Client: An arginine stands out among the leucines and phenylalanines of this site. What are we working with?

Consultant: It sits on a strand of the ATP synthase epsilon chain from Bdellovibrionota, facing a 63-residue minibinder with two helices. Every structure and binding outcome here comes from a prediction model, not from measurement.

Client: The target sequence is: MASAFKLNLFTPKGVVIKDLECNDITIPTVRGEINILPEHTHILTELSTGILTAKTPMGTRHFSVTAGLCRVLKDTVTILSFTSERAEDIDLERAKSAKAKAHDRLSGKETLTDVDLIKFRRKMERAELRLRLANLK

The starting binder is: MTKKERKKRKRELVKLLQELQKQFLQQAREMYSGNPEEKERQERKINRRFAIYMAEVLDDDYQ

Structure prediction before any mutation:
């Protein structure tokens, strides 16, 4: 059996996954996408928004992550993200609807405040990430 | 999930955040030891980021 490590992924609201046995993890970070293999050196880094990919003995799993932190220490990868979703939990129709609503607000029939502009850009980004995640099986 | 399980997980997450913050601060202090201005800038960024995350952990949106 190949060397493995465990993935723990948390958000402020709770545990997304804990003790997931992995052979390979690809993580979006502010310094670019990094690939973590067993027996990797100690790493402390910041996440960027994107897709975390974990190759497990049972197959490949995908998770969204946003602003957050990653620690690789010995046999454990710990991810703290503000939001995170499993690919299998995505409600595709809700994500499509949310994207359409945000697009309509951003395309500007009404003048938006700076606060609203940021709000709807974030809603658009989240919806696009969820759609991208849903297309990964 | 029960209230007891949620409260325990919250405590565990708080402890993890505190430990991670110490580790990130230590790394920044070592990485930027020769550049005091950049070290202080990085420490402020780290402290702000953890404060925001901690506030979210402690502020249950379903209060």
């Amino acid at each position: 059996m190949a060397s493995a490590f465990k993935l723990n992924l948390f958000t402020p609201k709770g545990v997304v996954i804990k003790d997931l046995e992995c052979n390979d993890i690809t993580i979006p970070t502010v310094r670019g996408e990094i690939n973590i293999l067993p027996e990797h050196t100690h790493i402390l880094t910041e996440l960027s928004t994107g897709i975390l990919t974990a190759k497990t003995p049972m197959g490949t799993r995908h998770f969204s992550v946003t602003a957050g932190l990653c620690r690789v220490l010995k046999d454990t990868v710990t991810i703290l993200s503000f939001t995170s979703e499993r690919a299998e939990d995505i409600d595709l129709e809700r994500a499509k609807s949310a994207k359409a609503k945000a697009h309509d607000r951003l395309s500007g029939k009404e003048t938006l405040t700076d606060v609203d502009l940021i709000k709807f850009r974030r809603k658009m980004e989240r919806a696009e990430l969820r759609l991208r995640l849903a297309n990964l099986k | 999930m029960t209230k007891k399980e949620r409260k325990k997980r919250k405590r565990e997450l708080v402890k993890l955040l505190q430990e991670l913050q110490k580790q990130f601060l230590q790394q920044a202090r070592e990485m930027y030891s020769g550049n005091p201005e950049e070290k202080e800038r990085q420490e402020r960024k780290i402290n702000r980021r953890f404060a925001i995350y901690m506030a979210e952990v402690l502020d249950d949106d379903y209060q």

What happens with L17→F in the binder's first helix and Y53→H in its second?

Consultant: This mutant is a better predicted binder and becomes the working design. F17 keeps the contact with target L80 and adds T11. H53 stays against target P12, L80, S81 and F82, without the tyrosine's backbone hydrogen bonds. The pose shifts, and neither edit can be credited alone.

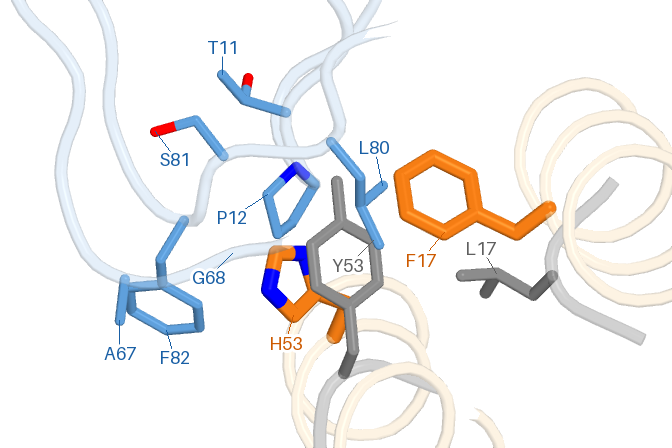
Y53→H and L17→F near target T11, P12, L80 and F82, with old side chains gray, new ones orange and target residues blue. Dashes in these pictures mark polar contacts in a single prediction; some don't hold up in repeat predictions, and the text doesn't count them.

Client: What about L13→W, F50→W, H53→G and E56→Y?

Consultant: Predicted affinity decreases. The pose changes, and W13 leaves target G14 for the patch around P12, L80 and F82 that H53 occupied. W50 adds target E46 and F82, while G53 and Y56 hardly reach the target. The tryptophans may not compensate for what the second helix gives up.

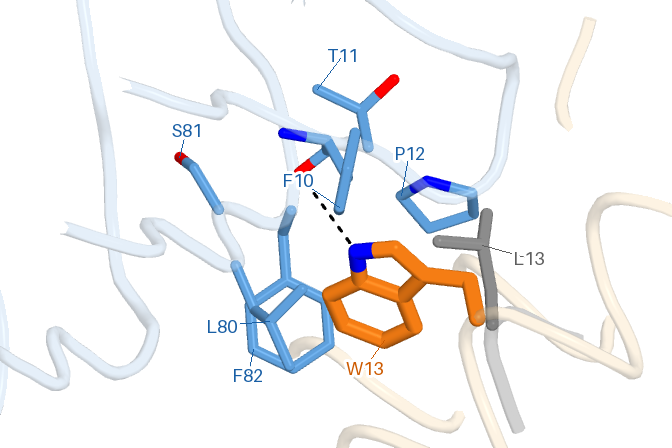
L13→W near target F10, P12 and F82, with the old binder laid onto the new pose.

Client: And L13→W with F17→H, F24→Y and Q27→V?

Consultant: A large predicted loss, again in a different pose. Y24 abandons target L44, L69 and R71 for the region around S81. V27 cannot make the glutamine's hydrogen bonds to target R71 and the backbone of I43 and V72. H17 only grazes target P12, and W13 bonds to the K13 backbone. Any of the four could be responsible.

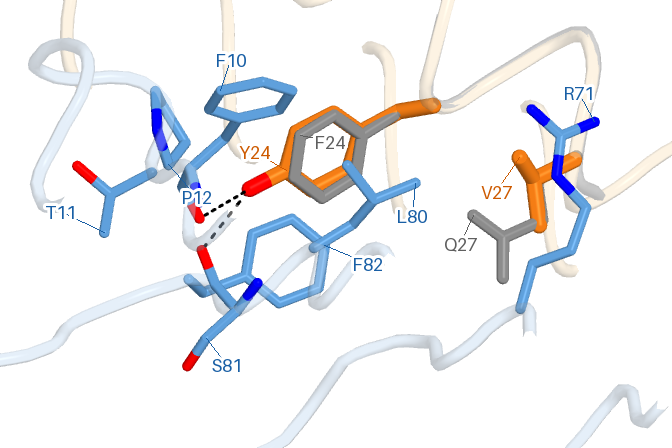
F24→Y and Q27→V near target R71, L80 and S81, with the old binder laid onto the new pose.

Client: How does L20→Q fare alone?

Consultant: It is predicted to be helpful and joins the working design. Both side chains lie against target F10. Elsewhere, binder F24 gains target C70 and H53 bonds to the F82 backbone, while binder M31 loses target H42. A polar residue may suit this spot near the target's arginine, but its own contacts don't explain the gain.

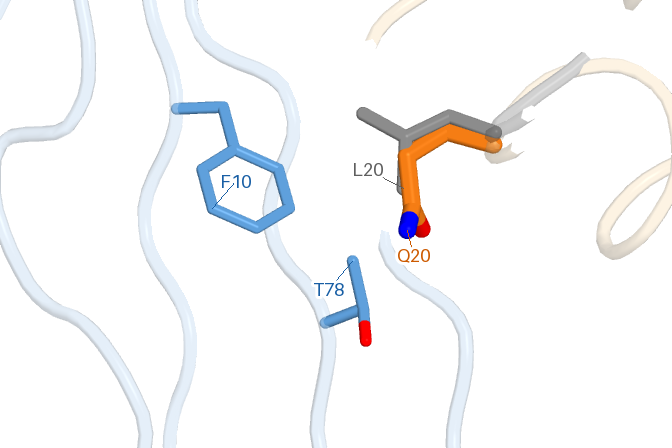
L20→Q beside target F10 and T78.

Client: What does R49→M do in the second helix?

Consultant: The edit is predicted to be harmless, with no gain to carry forward. Methionine covers target A67, G68 and L69 just as arginine does, suggesting that the charge matters little here.

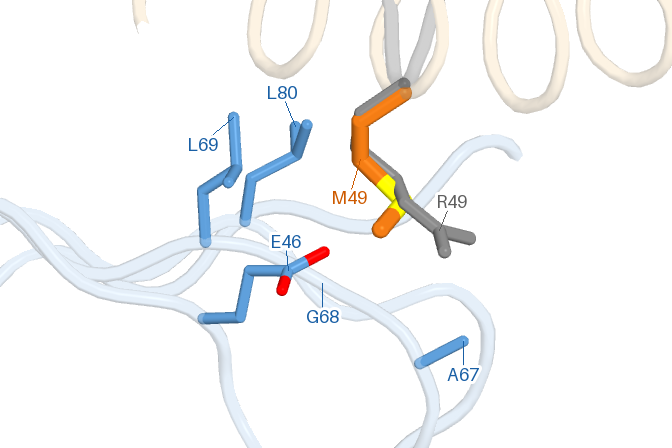
R49→M beside target A67, G68 and L69.

Client: Suppose we combine K10→R, Q23→V, R49→A and H53→F.

Consultant: Predicted affinity holds steady, and the working design stands. Binder position 10 has no stable contact either way. V23 touches target R71 without the former hydrogen bond, A49 retains only L69, and F53 keeps the histidine's neighbours without its backbone bond. Those bonds seem dispensable in this combination.

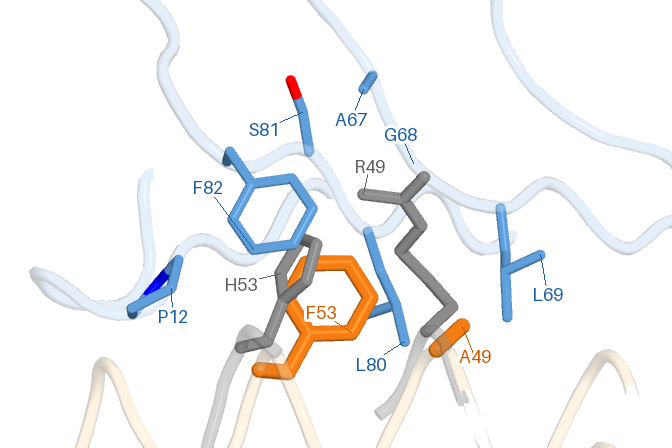
H53→F and R49→A near target P12, L69 and F82.

Client: What of K45→L with I52→N?

Consultant: That mutant is inferior by the score. L45 adds target L69 to the existing E46 contact, but N52 almost loses the F82 ring that isoleucine rests against. Giving up that hydrophobic contact is a plausible cause, though removing a positive charge near target E46 could also matter.

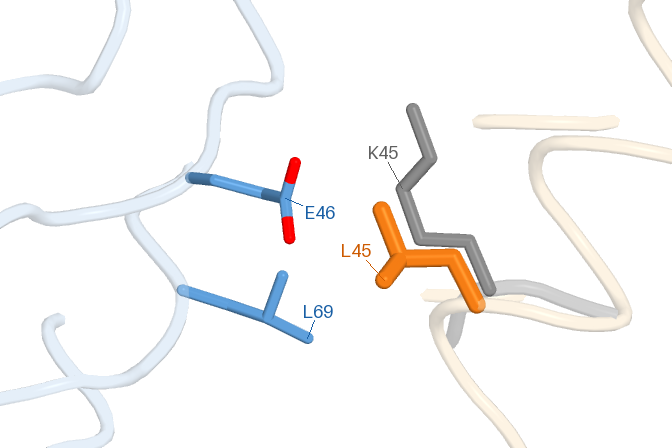
K45→L beside target E46 and L69.

Client: How about Q23→E?

Consultant: There is no predicted gain or loss, so Q23 stays. Its hydrogen bond to target R71 becomes a salt bridge with glutamate. Charges pay a price for shedding water, which may cancel the added attraction.

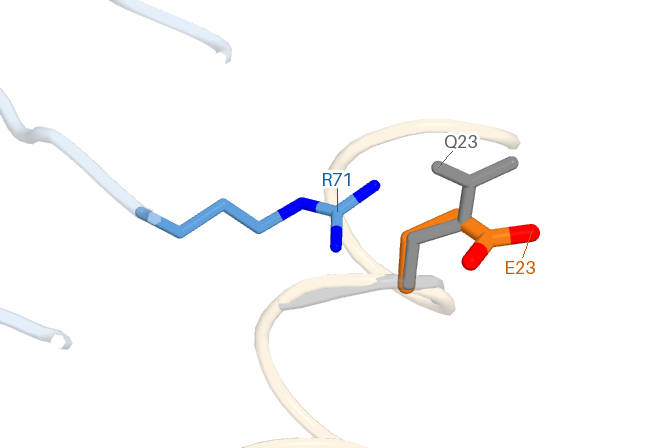
Q23→E beside target R71.

Client: And L16→I with Q20→R?

Consultant: The pair is predicted to be very harmful. Leucine lies against target F10, whereas I16 merely brushes V15. R20 keeps F10 and adds T78, but binder Q23 loses its bond to target R71. Isoleucine's branching may fit poorly, or the new positive charge may repel R71; this mutant cannot separate the two.

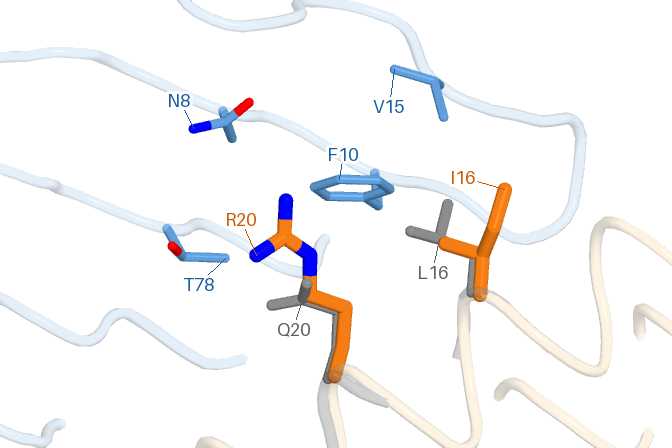
Q20→R and L16→I near target F10, V15 and T78.

Client: What does L13→M change?

Consultant: Predicted affinity is essentially unchanged, so the leucine remains. Either side chain touches only target G14, which has no side chain to offer a longer partner.

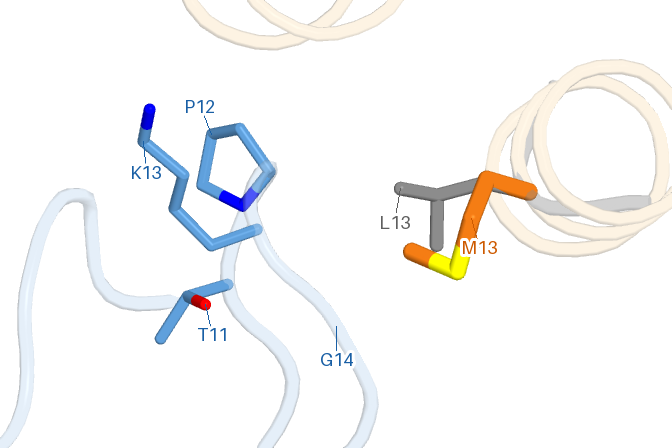
L13→M near target K13 and G14.

Client: And L13→M together with K45→M, H53→F and E56→V?

Consultant: This one is level with the working design by the score and is set aside. M13 still meets target G14, M45 adds L69, F53 adds G68 but loses the backbone bond, and V56 keeps P12 and F82. More hydrophobic surface brings no evident benefit here.

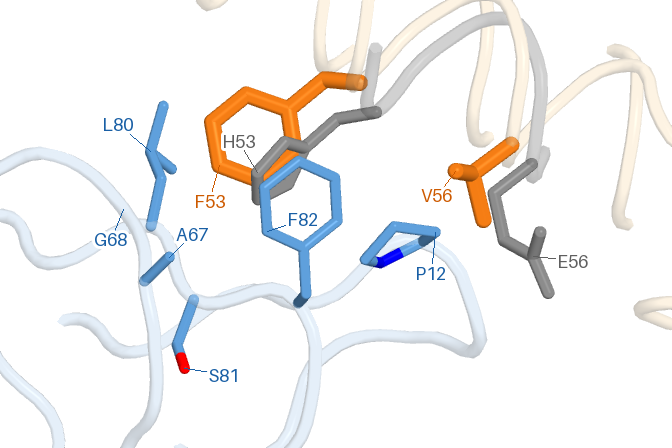
H53→F and E56→V near target P12, G68 and F82.

Client: What if the only edit is H53→L?

Consultant: It is predicted to be harmless, though not adopted. Leucine keeps target P12, L80 and F82 while losing S81 and the backbone bond. Filling this space appears to matter more than having a ring or a polar group.

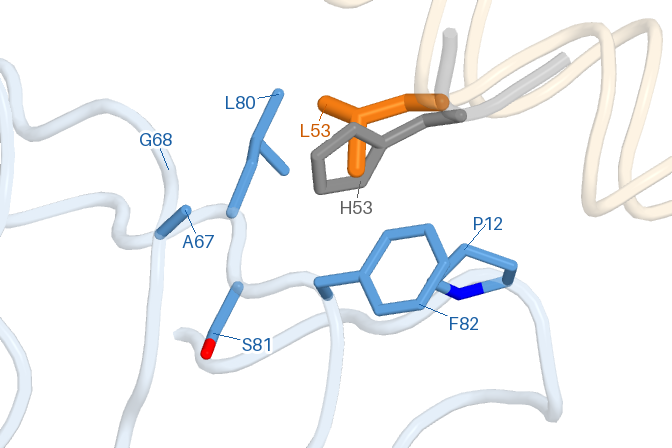
H53→L among target P12, L80, S81 and F82.

Client: How do L13→I, F24→L, R49→H and E56→D fare?

Consultant: Predicted affinity decreases sharply, and the binder has no reliable placement, so new contacts can't be read. In the working design, F24 spans target L44, L69, C70, R71 and T78. Shrinking such a central ring is a reasonable suspect, but three other edits accompany it.

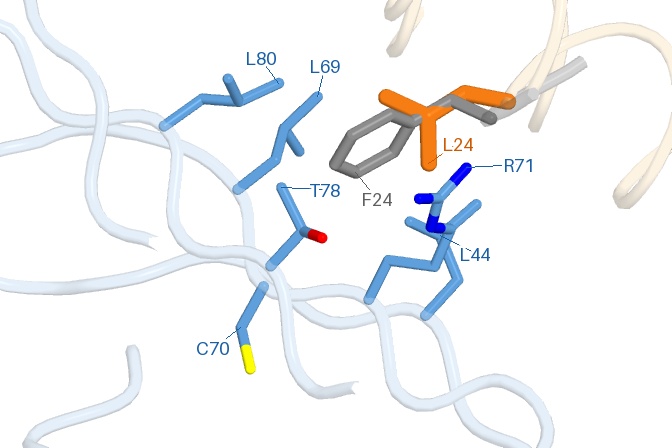
F24→L with target L44, L69, R71 and L80.

Client: What about V57→I?

Consultant: It makes a comparable predicted binder, so the valine stays. Both touch only target P12, and the extra carbon finds no new partner.

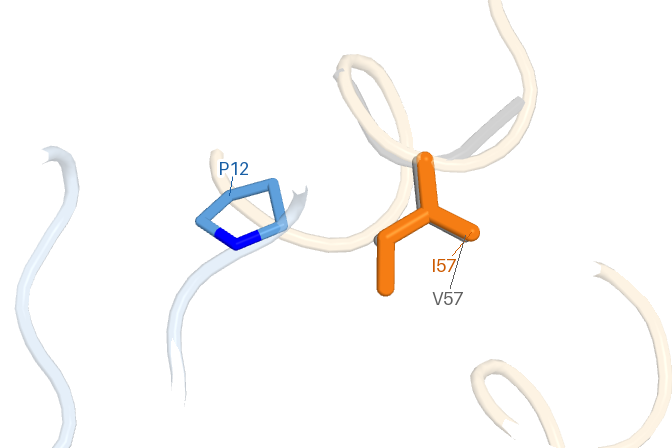
V57→I beside target P12.

Client: And F50→V?

Consultant: The edit is neutral by the score, leaving the working design as it is. The ring contacts target L69 and L80, while valine scarcely reaches L80. Binder Q20 and F24 both pick up L80, which may compensate.

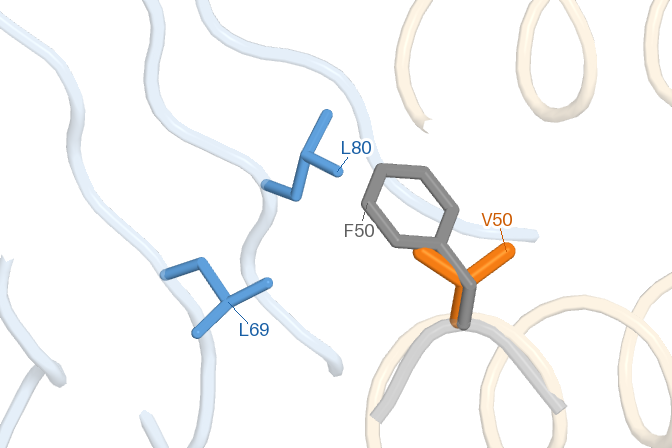
F50→V near target L69 and L80.

Client: What happens with R9→K, Q23→E, F50→V and E56→A together?

Consultant: Predicted affinity increases, and all four enter the working design. K9 bonds to the backbone of target K13, where arginine has no lasting contact. E23 forms a salt bridge with R71, V50 again sits almost clear of L80, and A56 keeps P12 and F82. Since Q23→E and F50→V are each neutral alone, the gain may come from the other two or from the combination.

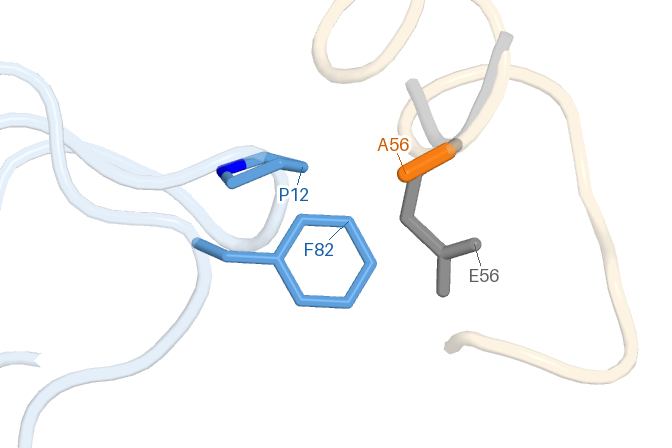
E56→A beside target P12 and F82.

Client: And Q20→E with Q42→V?

Consultant: Predicted affinity stays about the same, so neither is kept. E20 retains target F10 and L80 and forms a salt bridge with R71, but binder E23 and Q27 lose their bonds to that arginine, which seems simply to change partners. Binder position 42 only skims target L44 either way.

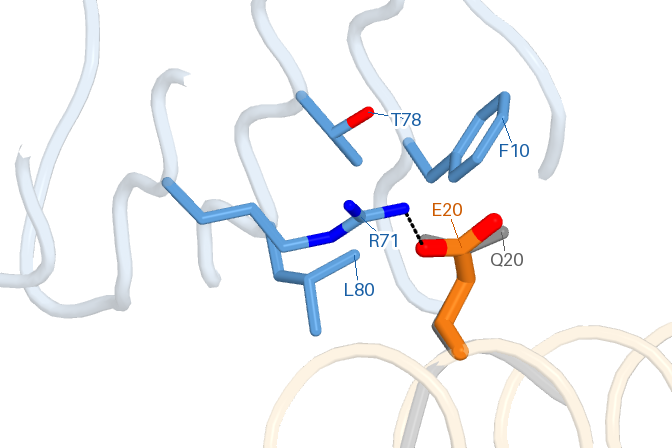
Q20→E near target F10, R71 and L80.

Client: Which design comes out best overall?

Consultant: The one carrying R9→K, L17→F, L20→Q, Q23→E, F50→V, Y53→H and E56→A. It is a far better predicted binder than the start, with a confidently modelled interface.

Its sequence is: MTKKERKKKKRELVKLFQEQQKEFLQQAREMYSGNPEEKERQERKINRRVAIHMAAVLDDDYQ

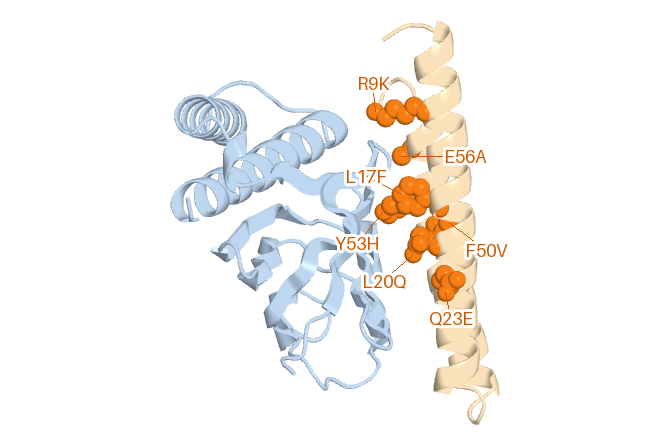
The final complex, with the target pale blue, the binder pale orange and side chains that differ from the start as orange spheres.

Client: So what does this target want from a binder?

Consultant: The predictions favor hydrophobic cover for its strands, with polar partners around its R71. On the binder's first helix, that means L16 and F17 against target F10, and F24 across L44, L69 and L80. Binder Q27 supplies hydrogen bonds, position 20 does better with glutamine than leucine, and position 23 accepts glutamine or glutamate. A second acid near R71 shows no advantage.

On the second helix, they favor a hydrophobic residue such as I52 against target F82, and a substantial side chain at 53 between target P12, L80 and F82, where histidine, phenylalanine and leucine all serve. Binder positions 49, 50 and 56 can be smaller.

The changes to avoid all come from combined edits, so each is only a suspect: replacing F24 or Q27, tryptophan at 13, isoleucine at 16, arginine at 20, asparagine at 52 and glycine at 53.